Client: The target is the GrpE protein from Eubacteriales, possibly only one domain of it: MNLIGKWKVKELPVYPEPGKMIFVAVEDFPKYITDEDLLNDYMQQASFIYEFCEDGTVETMMPIPEEMMEKAKEQGAKIKGNYGVIDTTVWKEEDGKIFYDTKINGTVMDEPVSSFAEIKEAEDGTIRFNAGFTVLERV
The starting binder is a nanobody: EVQLVESGGGLVQTGDSLRLSCAASGSTSIFLWMAWFRQAPGKQRELVARVNLLGVTNYADFAKVRFTISRDTAKQTVYLQMSSLRPEDTAVYYCAVKRVTITYWGQGTQVTVSS
How does this design sit on the target?

Consultant: It lies across a surface built from helices, strands and loops, and all three of its CDR loops take part. Binder residues are numbered sequentially along the chain shown, not by an antibody scheme. In CDR1, the binder's S29 hydrogen-bonds to the target's D87, I30 packs against G76, A77 and I86 and pairs backbone to backbone with I86, and L32 rests on F48 and I86. In CDR2, L53 covers the target's M62, while L54 lies against M68, K71 and A72. In CDR3, K98 forms a salt bridge with D41, R99 forms one with D87 but has the like-charged K103 nearby, V100 packs on F48, T60 and D87, and T101 on Q45. From the framework, T73 hydrogen-bonds to Q75.

Client: How firm is all this?

Consultant: The structures are computed models, and whether each change helps or hurts binding is likewise a computer prediction that no experiment has checked.

Client: Step 1 is V56G, in CDR2. Predicted gain, loss or no change from this substitution?

Consultant: Gain, a plain one in the predictions, so G56 joins the working design. Neither the valine nor the glycine has a steady contact with the target. What shifts is the neighbouring L53, which leaves the target's M62 and packs on Q75 instead. Glycine's lack of a side chain may let the loop settle differently, but the contacts don't show why that should help.

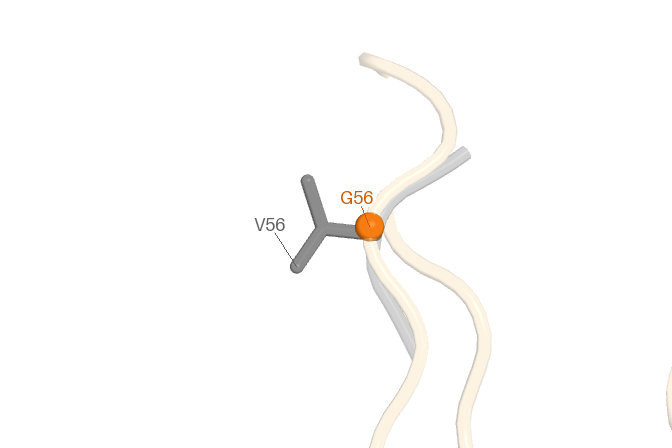
V56G in close-up, with the old side chain gray and the new one orange; no target residue, which would be blue, is close enough to be drawn. Each close-up shows one of several predicted models, with close polar atoms joined by dashes; the text follows the consensus of the predictions, so the two can differ.

Client: Step 2 is L53S, also in CDR2. Does it hurt the binder's predicted binding?

Consultant: Yes, it hurts binding badly in the prediction, and the working design keeps L53. That leucine packs on the target's Q75. With serine, the model no longer settles on a trustworthy placement, so there are no new contacts to read. A likely reason is that serine is small and polar, and offers little nonpolar surface in leucine's place.

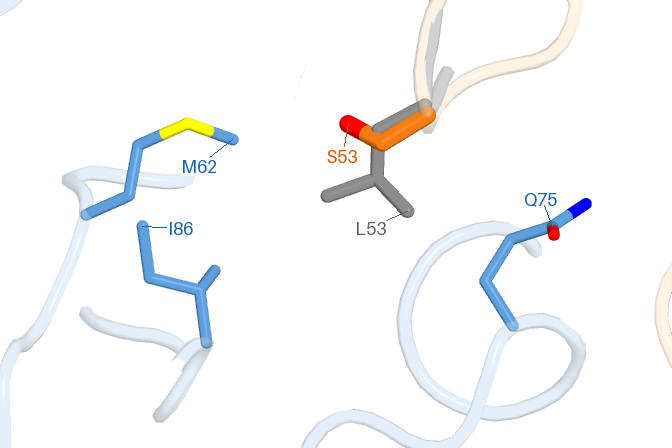
L53S laid onto the earlier design's placement, near the target's M62, Q75 and I86.

Client: Step 3 combines S29N and I30L in CDR1 with R99M in CDR3. Describe the predicted binding consequence.

Consultant: Decline, and a steep one, so none of the three is carried forward. Before the change, S29 hydrogen-bonds to the target's D87, I30 packs on G76, A77 and I86 while pairing with I86 through the backbone, and R99 forms a salt bridge with D87. The triple variant has no reliable placement on the target. Methionine can't replace arginine's charge opposite D87, which may contribute, but the three effects can't be separated here.

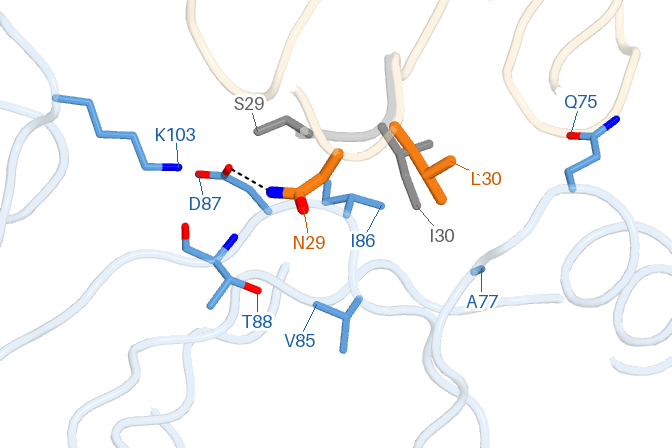
S29N and I30L in close-up, with the target's Q75, A77, I86, D87 and K103 among the residues drawn.

Client: Step 4 is S29R alone, in CDR1. Does it strengthen the predicted binding of the binder to the target?

Consultant: No, predicted binding stays about the same, and the working design keeps S29. The serine's hydrogen bond to the target's D87 disappears, and the arginine finds no steady partner of its own. I30 also loses its backbone pairing with I86, while L54 gains packing on M62. The S29 hydrogen bond therefore seems to add little by itself, at least when those other shifts accompany its loss.

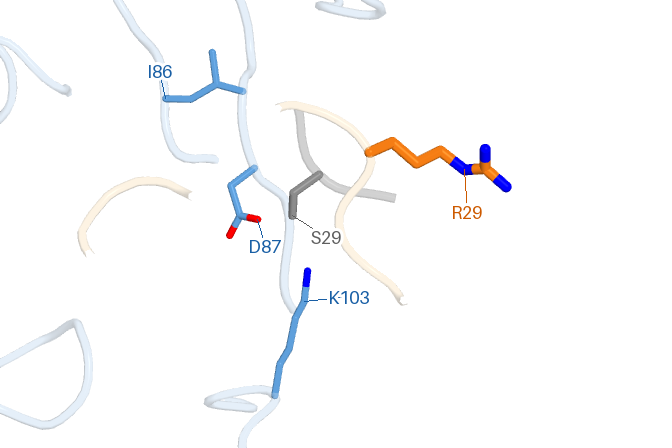
S29R in close-up, beside the target's I86, D87 and K103.

Client: Step 5 is K98G, in CDR3. Predicted gain, loss or no change?

Consultant: Loss, and a large one by prediction, so K98 stays. The lysine forms a salt bridge with the target's D41. Glycine has no side chain and no charge to offer that acid, which probably explains much of the drop. The model can't place the variant on the target with any confidence.

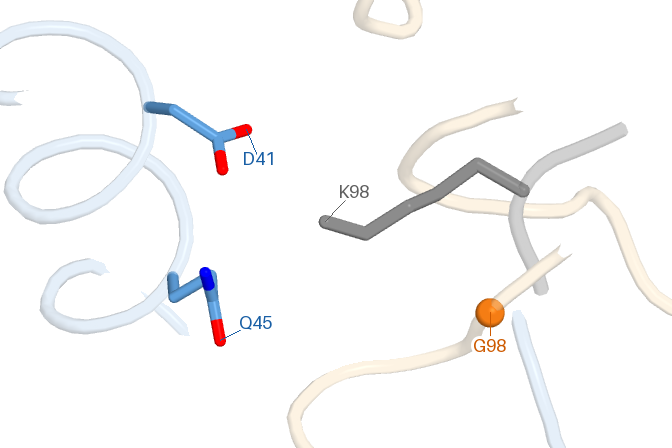
K98G in close-up, with the target's D41 and Q45.

Client: Step 6 brings together S29L and L32N in CDR1 and L54E in CDR2. Does the combination hurt predicted binding?

Consultant: Yes, it is predicted to hurt binding severely, and the working design is unchanged. In that design S29 hydrogen-bonds to the target's D87, L32 packs on F48 and I86, and L54 packs on M68 and A72. The variant has no dependable placement. Two of the changes put polar or charged groups where leucines met largely nonpolar surface, a plausible cause, though the trial can't say which substitution matters most.

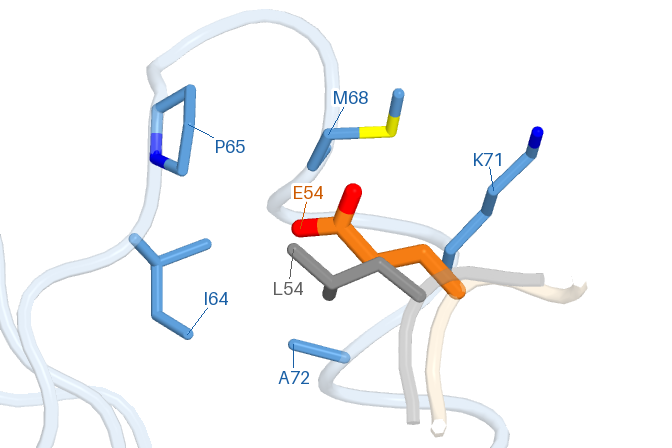
L54E laid onto the earlier design's placement, near the target's I64, P65, M68, K71 and A72.

Client: Step 7 is R99T, in CDR3. What is the predicted binding consequence?

Consultant: Decline, again a large one, so R99 remains. The arginine's salt bridge with the target's D87 is gone, and threonine makes no steady contact in its place. The disturbance spreads: K98 loses its salt bridge with D41, I30 its backbone pairing with I86, and V100 its packing on F48. New packing of L54 on M62 and V100 on I86 doesn't make up for it. Losing the positive charge opposite D87 is the likeliest root.

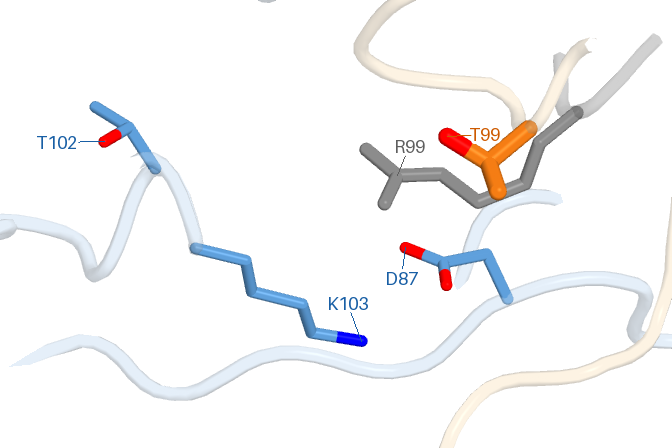
R99T in close-up, with the target's D87, T102 and K103.

Client: Step 8 is L32V, in CDR1. Does it strengthen predicted binding?

Consultant: Yes, it is predicted to strengthen binding, a plain gain, and V32 enters the working design. The contacts wouldn't suggest it. The leucine packs on the target's F48 and I86, whereas the smaller valine only grazes them and Q44. Meanwhile L53 swings back from Q75 to M62. Valine keeps the position nonpolar, but the listed contacts leave the improvement unexplained.

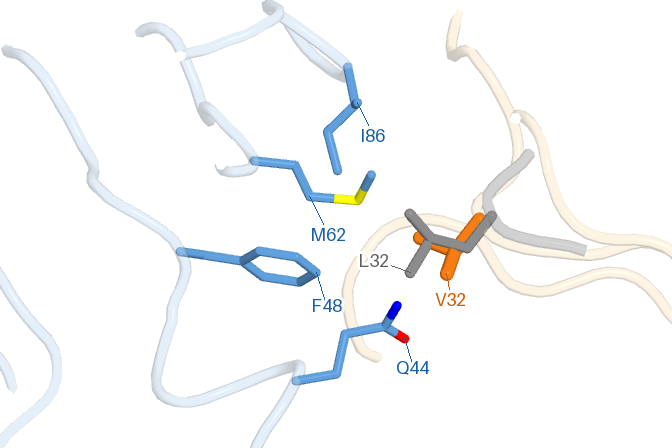
L32V in close-up, with the target's Q44, F48, M62 and I86.

Client: Step 9 is V100I, in CDR3. Predicted gain, loss or no change?

Consultant: Loss, a plain one in the predictions, and V100 stays. The valine packs on the target's F48, T60 and D87. Isoleucine keeps all three and adds Y50, so a tally of contacts would point the other way. The extra bulk may fit less comfortably, but the contacts themselves don't show it.

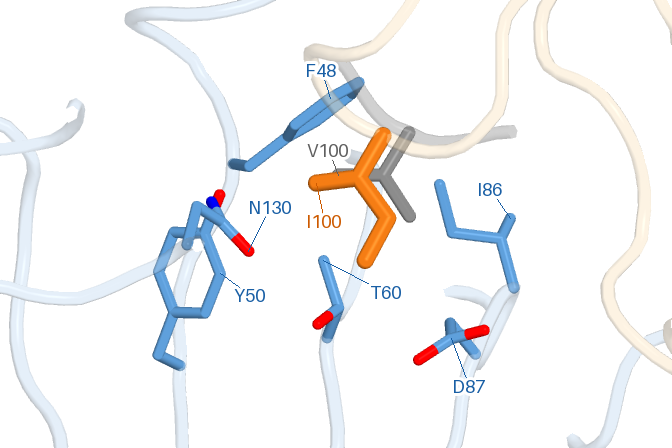
V100I in close-up, with the target's F48, Y50, T60, I86, D87 and N130.

Client: Step 10 is V32Y, in CDR1. Does this substitution hurt predicted binding?

Consultant: Yes, binding is predicted to be plainly weaker, so V32 is kept. The valine touches the target's Q44, F48 and I86 only lightly. Tyrosine packs on Q44 and F48 and hydrogen-bonds to D41. Elsewhere, the binder's W33 gains a hydrogen bond to D41, N58 gains one to D37, and L53 picks up Q75, while T101 lets go of Q45. On paper that is more contact, and it doesn't account for the poorer result.

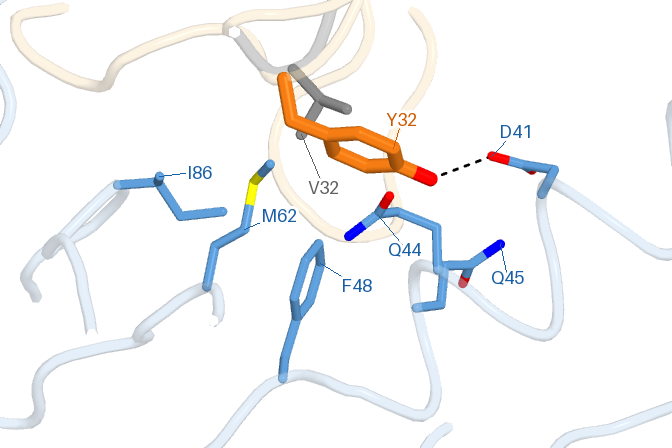
V32Y in close-up, with the target's D41, Q44, Q45, F48, M62 and I86.

Client: Step 11 is I30N, in CDR1. Describe its predicted binding consequence.

Consultant: Decline, and a large one, so I30 stays. The isoleucine packs on the target's A77 and I86 and also pairs with I86 through the backbone. Asparagine keeps the backbone pairing but loses the packing, probably because its side chain is polar. L53 also comes away from M62 and T73 stops packing on Q75, while L54 gains a backbone hydrogen bond to K71. The surviving backbone link isn't enough to hold the prediction up.

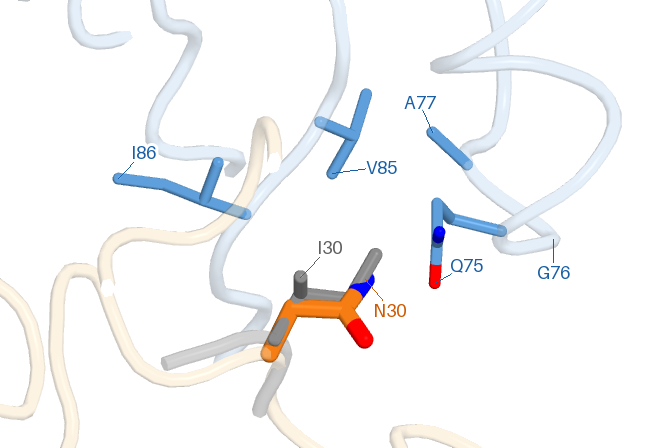
I30N in close-up, with the target's Q75, G76, A77, V85 and I86.

Client: Step 12 joins L53I in CDR2 with R99H and I102L in CDR3. Does the set strengthen predicted binding?

Consultant: No, predicted binding gets much weaker, and none of the set is adopted. I53 still packs on the target's M62, as L53 does. R99, which in this working design only brushes D87, T102 and K103, gives way to a histidine that hydrogen-bonds to D87. L102 loses the light touch I102 had on I104, and the binder's R50 gains a salt bridge with D37. These contacts don't explain so large a drop, nor can it be pinned on one substitution.

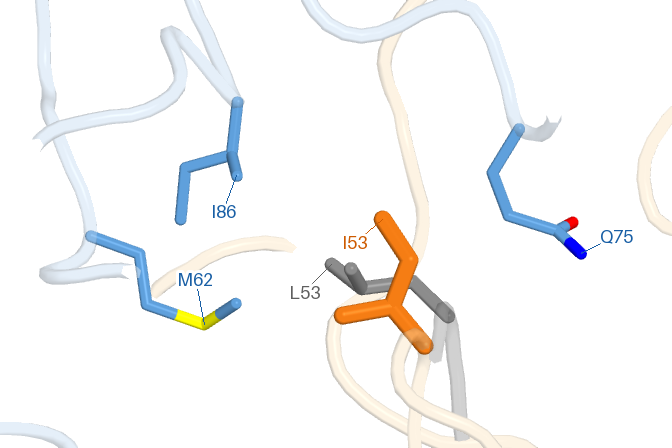
L53I in close-up, with the target's M62, Q75 and I86.

Client: Step 13 is K98S, in CDR3. Predicted gain, loss or no change?

Consultant: Loss, a heavy one by prediction, so the lysine is retained. K98 holds its salt bridge with the target's D41. Serine is polar but uncharged, so it can't replace that attraction, and the model finds no convincing placement. The result matches K98G: neither uncharged replacement works in the predictions.

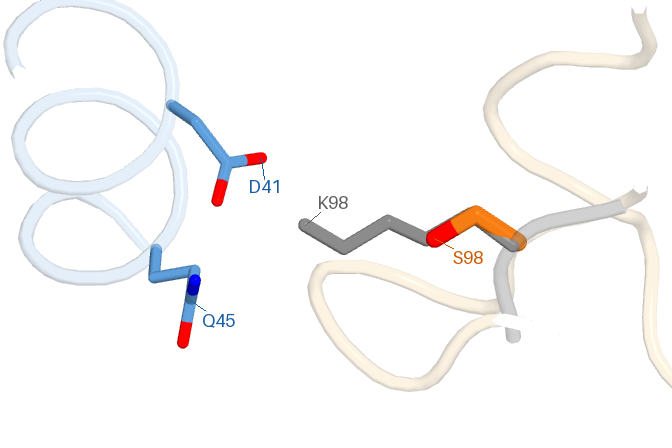
K98S laid onto the earlier design's placement, near the target's D41 and Q45.

Client: Step 14 is T101G, in CDR3. Does it hurt predicted binding?

Consultant: Yes, it is predicted to hurt binding greatly, and T101 stays. The threonine packs on the target's Q45. Glycine has no side chain to do so, the probable reason for the fall, and the variant's placement can't be trusted.

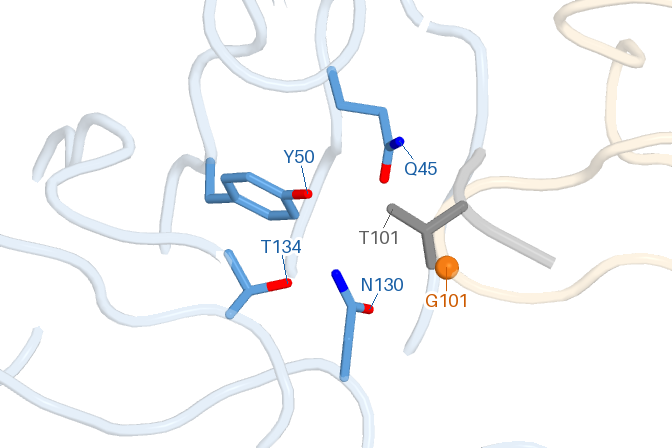
T101G in close-up, with the target's Q45, Y50, N130 and T134.

Client: Step 15 combines V32L in CDR1, L53W in CDR2 and T101V in CDR3. What is the predicted consequence?

Consultant: Improvement, a plain one, and all three enter the working design. L32 again packs firmly on the target's F48 and I86. L53 packed on M62 alone, whereas W53 reaches M62, I64, A72, Q75, A77 and I86. V101 keeps Q45 and adds N130. Beyond these, E1 hydrogen-bonds to the backbone of N105, and L54 packs on K71. Tryptophan's large aromatic side chain plausibly covers more of the nonpolar patch, but the gain belongs to the trio.

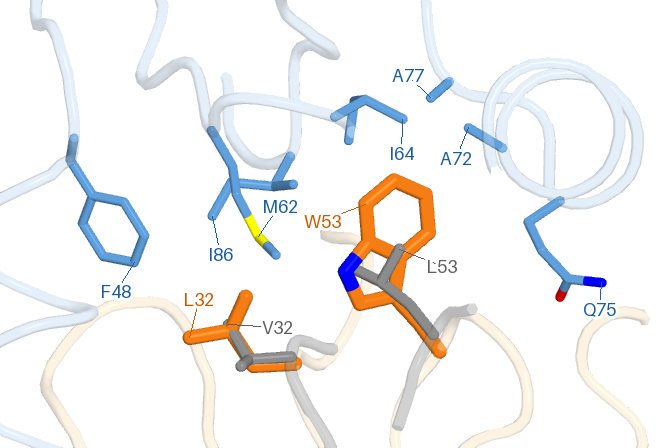
V32L and L53W in close-up, with the target's F48, M62, I64, A72, Q75, A77 and I86.

Client: Step 16 puts together I30V and L32Q in CDR1 and G55L in CDR2. Does this strengthen predicted binding?

Consultant: No, binding is predicted to be plainly weaker, and the working design stands. V30 keeps the backbone pairing and packing with the target's I86 but loses A77. Q32 still packs on F48 and I86, and L55 merely brushes Q75 where G55 brushed K71. R99 gains a salt bridge with D87, yet W53 loses its packing on Q75 and I86. That retreat of the tryptophan may matter, though the three changes can't be told apart.

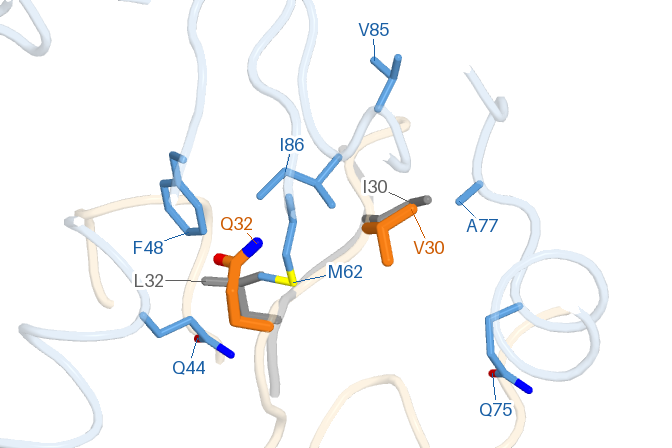
I30V and L32Q in close-up, with the target's Q44, F48, M62, Q75, A77 and I86 among the residues drawn.

Client: Which design does that leave as the best overall?

Consultant: The one from step 15. It differs from the start by V56G, L53W and T101V, since position 32 has returned to leucine, and it is predicted to bind far better than the start. Its sequence is: EVQLVESGGGLVQTGDSLRLSCAASGSTSIFLWMAWFRQAPGKQRELVARVNWLGGTNYADFAKVRFTISRDTAKQTVYLQMSSLRPEDTAVYYCAVKRVVITYWGQGTQVTVSS

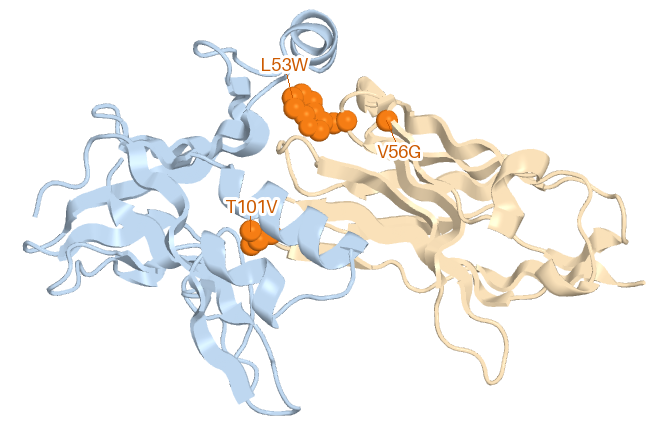
The whole final complex, with the target pale blue, the binder pale orange and the side chains that differ from the start as orange spheres.

Client: What does this target want from a binder?

Consultant: The predictions favor a nonpolar centre flanked by positive charge. At 98, keep lysine facing the target's D41, because glycine and serine both fail badly. At 99, keep arginine: threonine alone is very costly, even though the arginine's contact with D87 comes and goes between models.

For the nonpolar centre, position 30 favors isoleucine against A77 and I86, and polar asparagine is a poor swap. Position 53 wants a large nonpolar side chain over M62 and its neighbours. Serine fails there, and tryptophan sits in the best design, though it arrived with two other changes. Position 32 suits leucine or valine, with the choice between them unsettled, while tyrosine does worse. L54 packs well on M68, K71 and A72, but its one replacement, glutamate, was only tried in company.

In CDR3, V100 is better left alone, as even isoleucine costs binding. Position 101 needs a side chain: threonine and valine both serve, glycine doesn't. Position 56 favors glycine without touching the target, and position 29 seems tolerant, since arginine there changes little.

The things to avoid are removing the positive charges, putting small or polar side chains into the nonpolar centre, and assuming that more contacts mean better binding. V100I and V32Y both add contacts and are still predicted to be worse.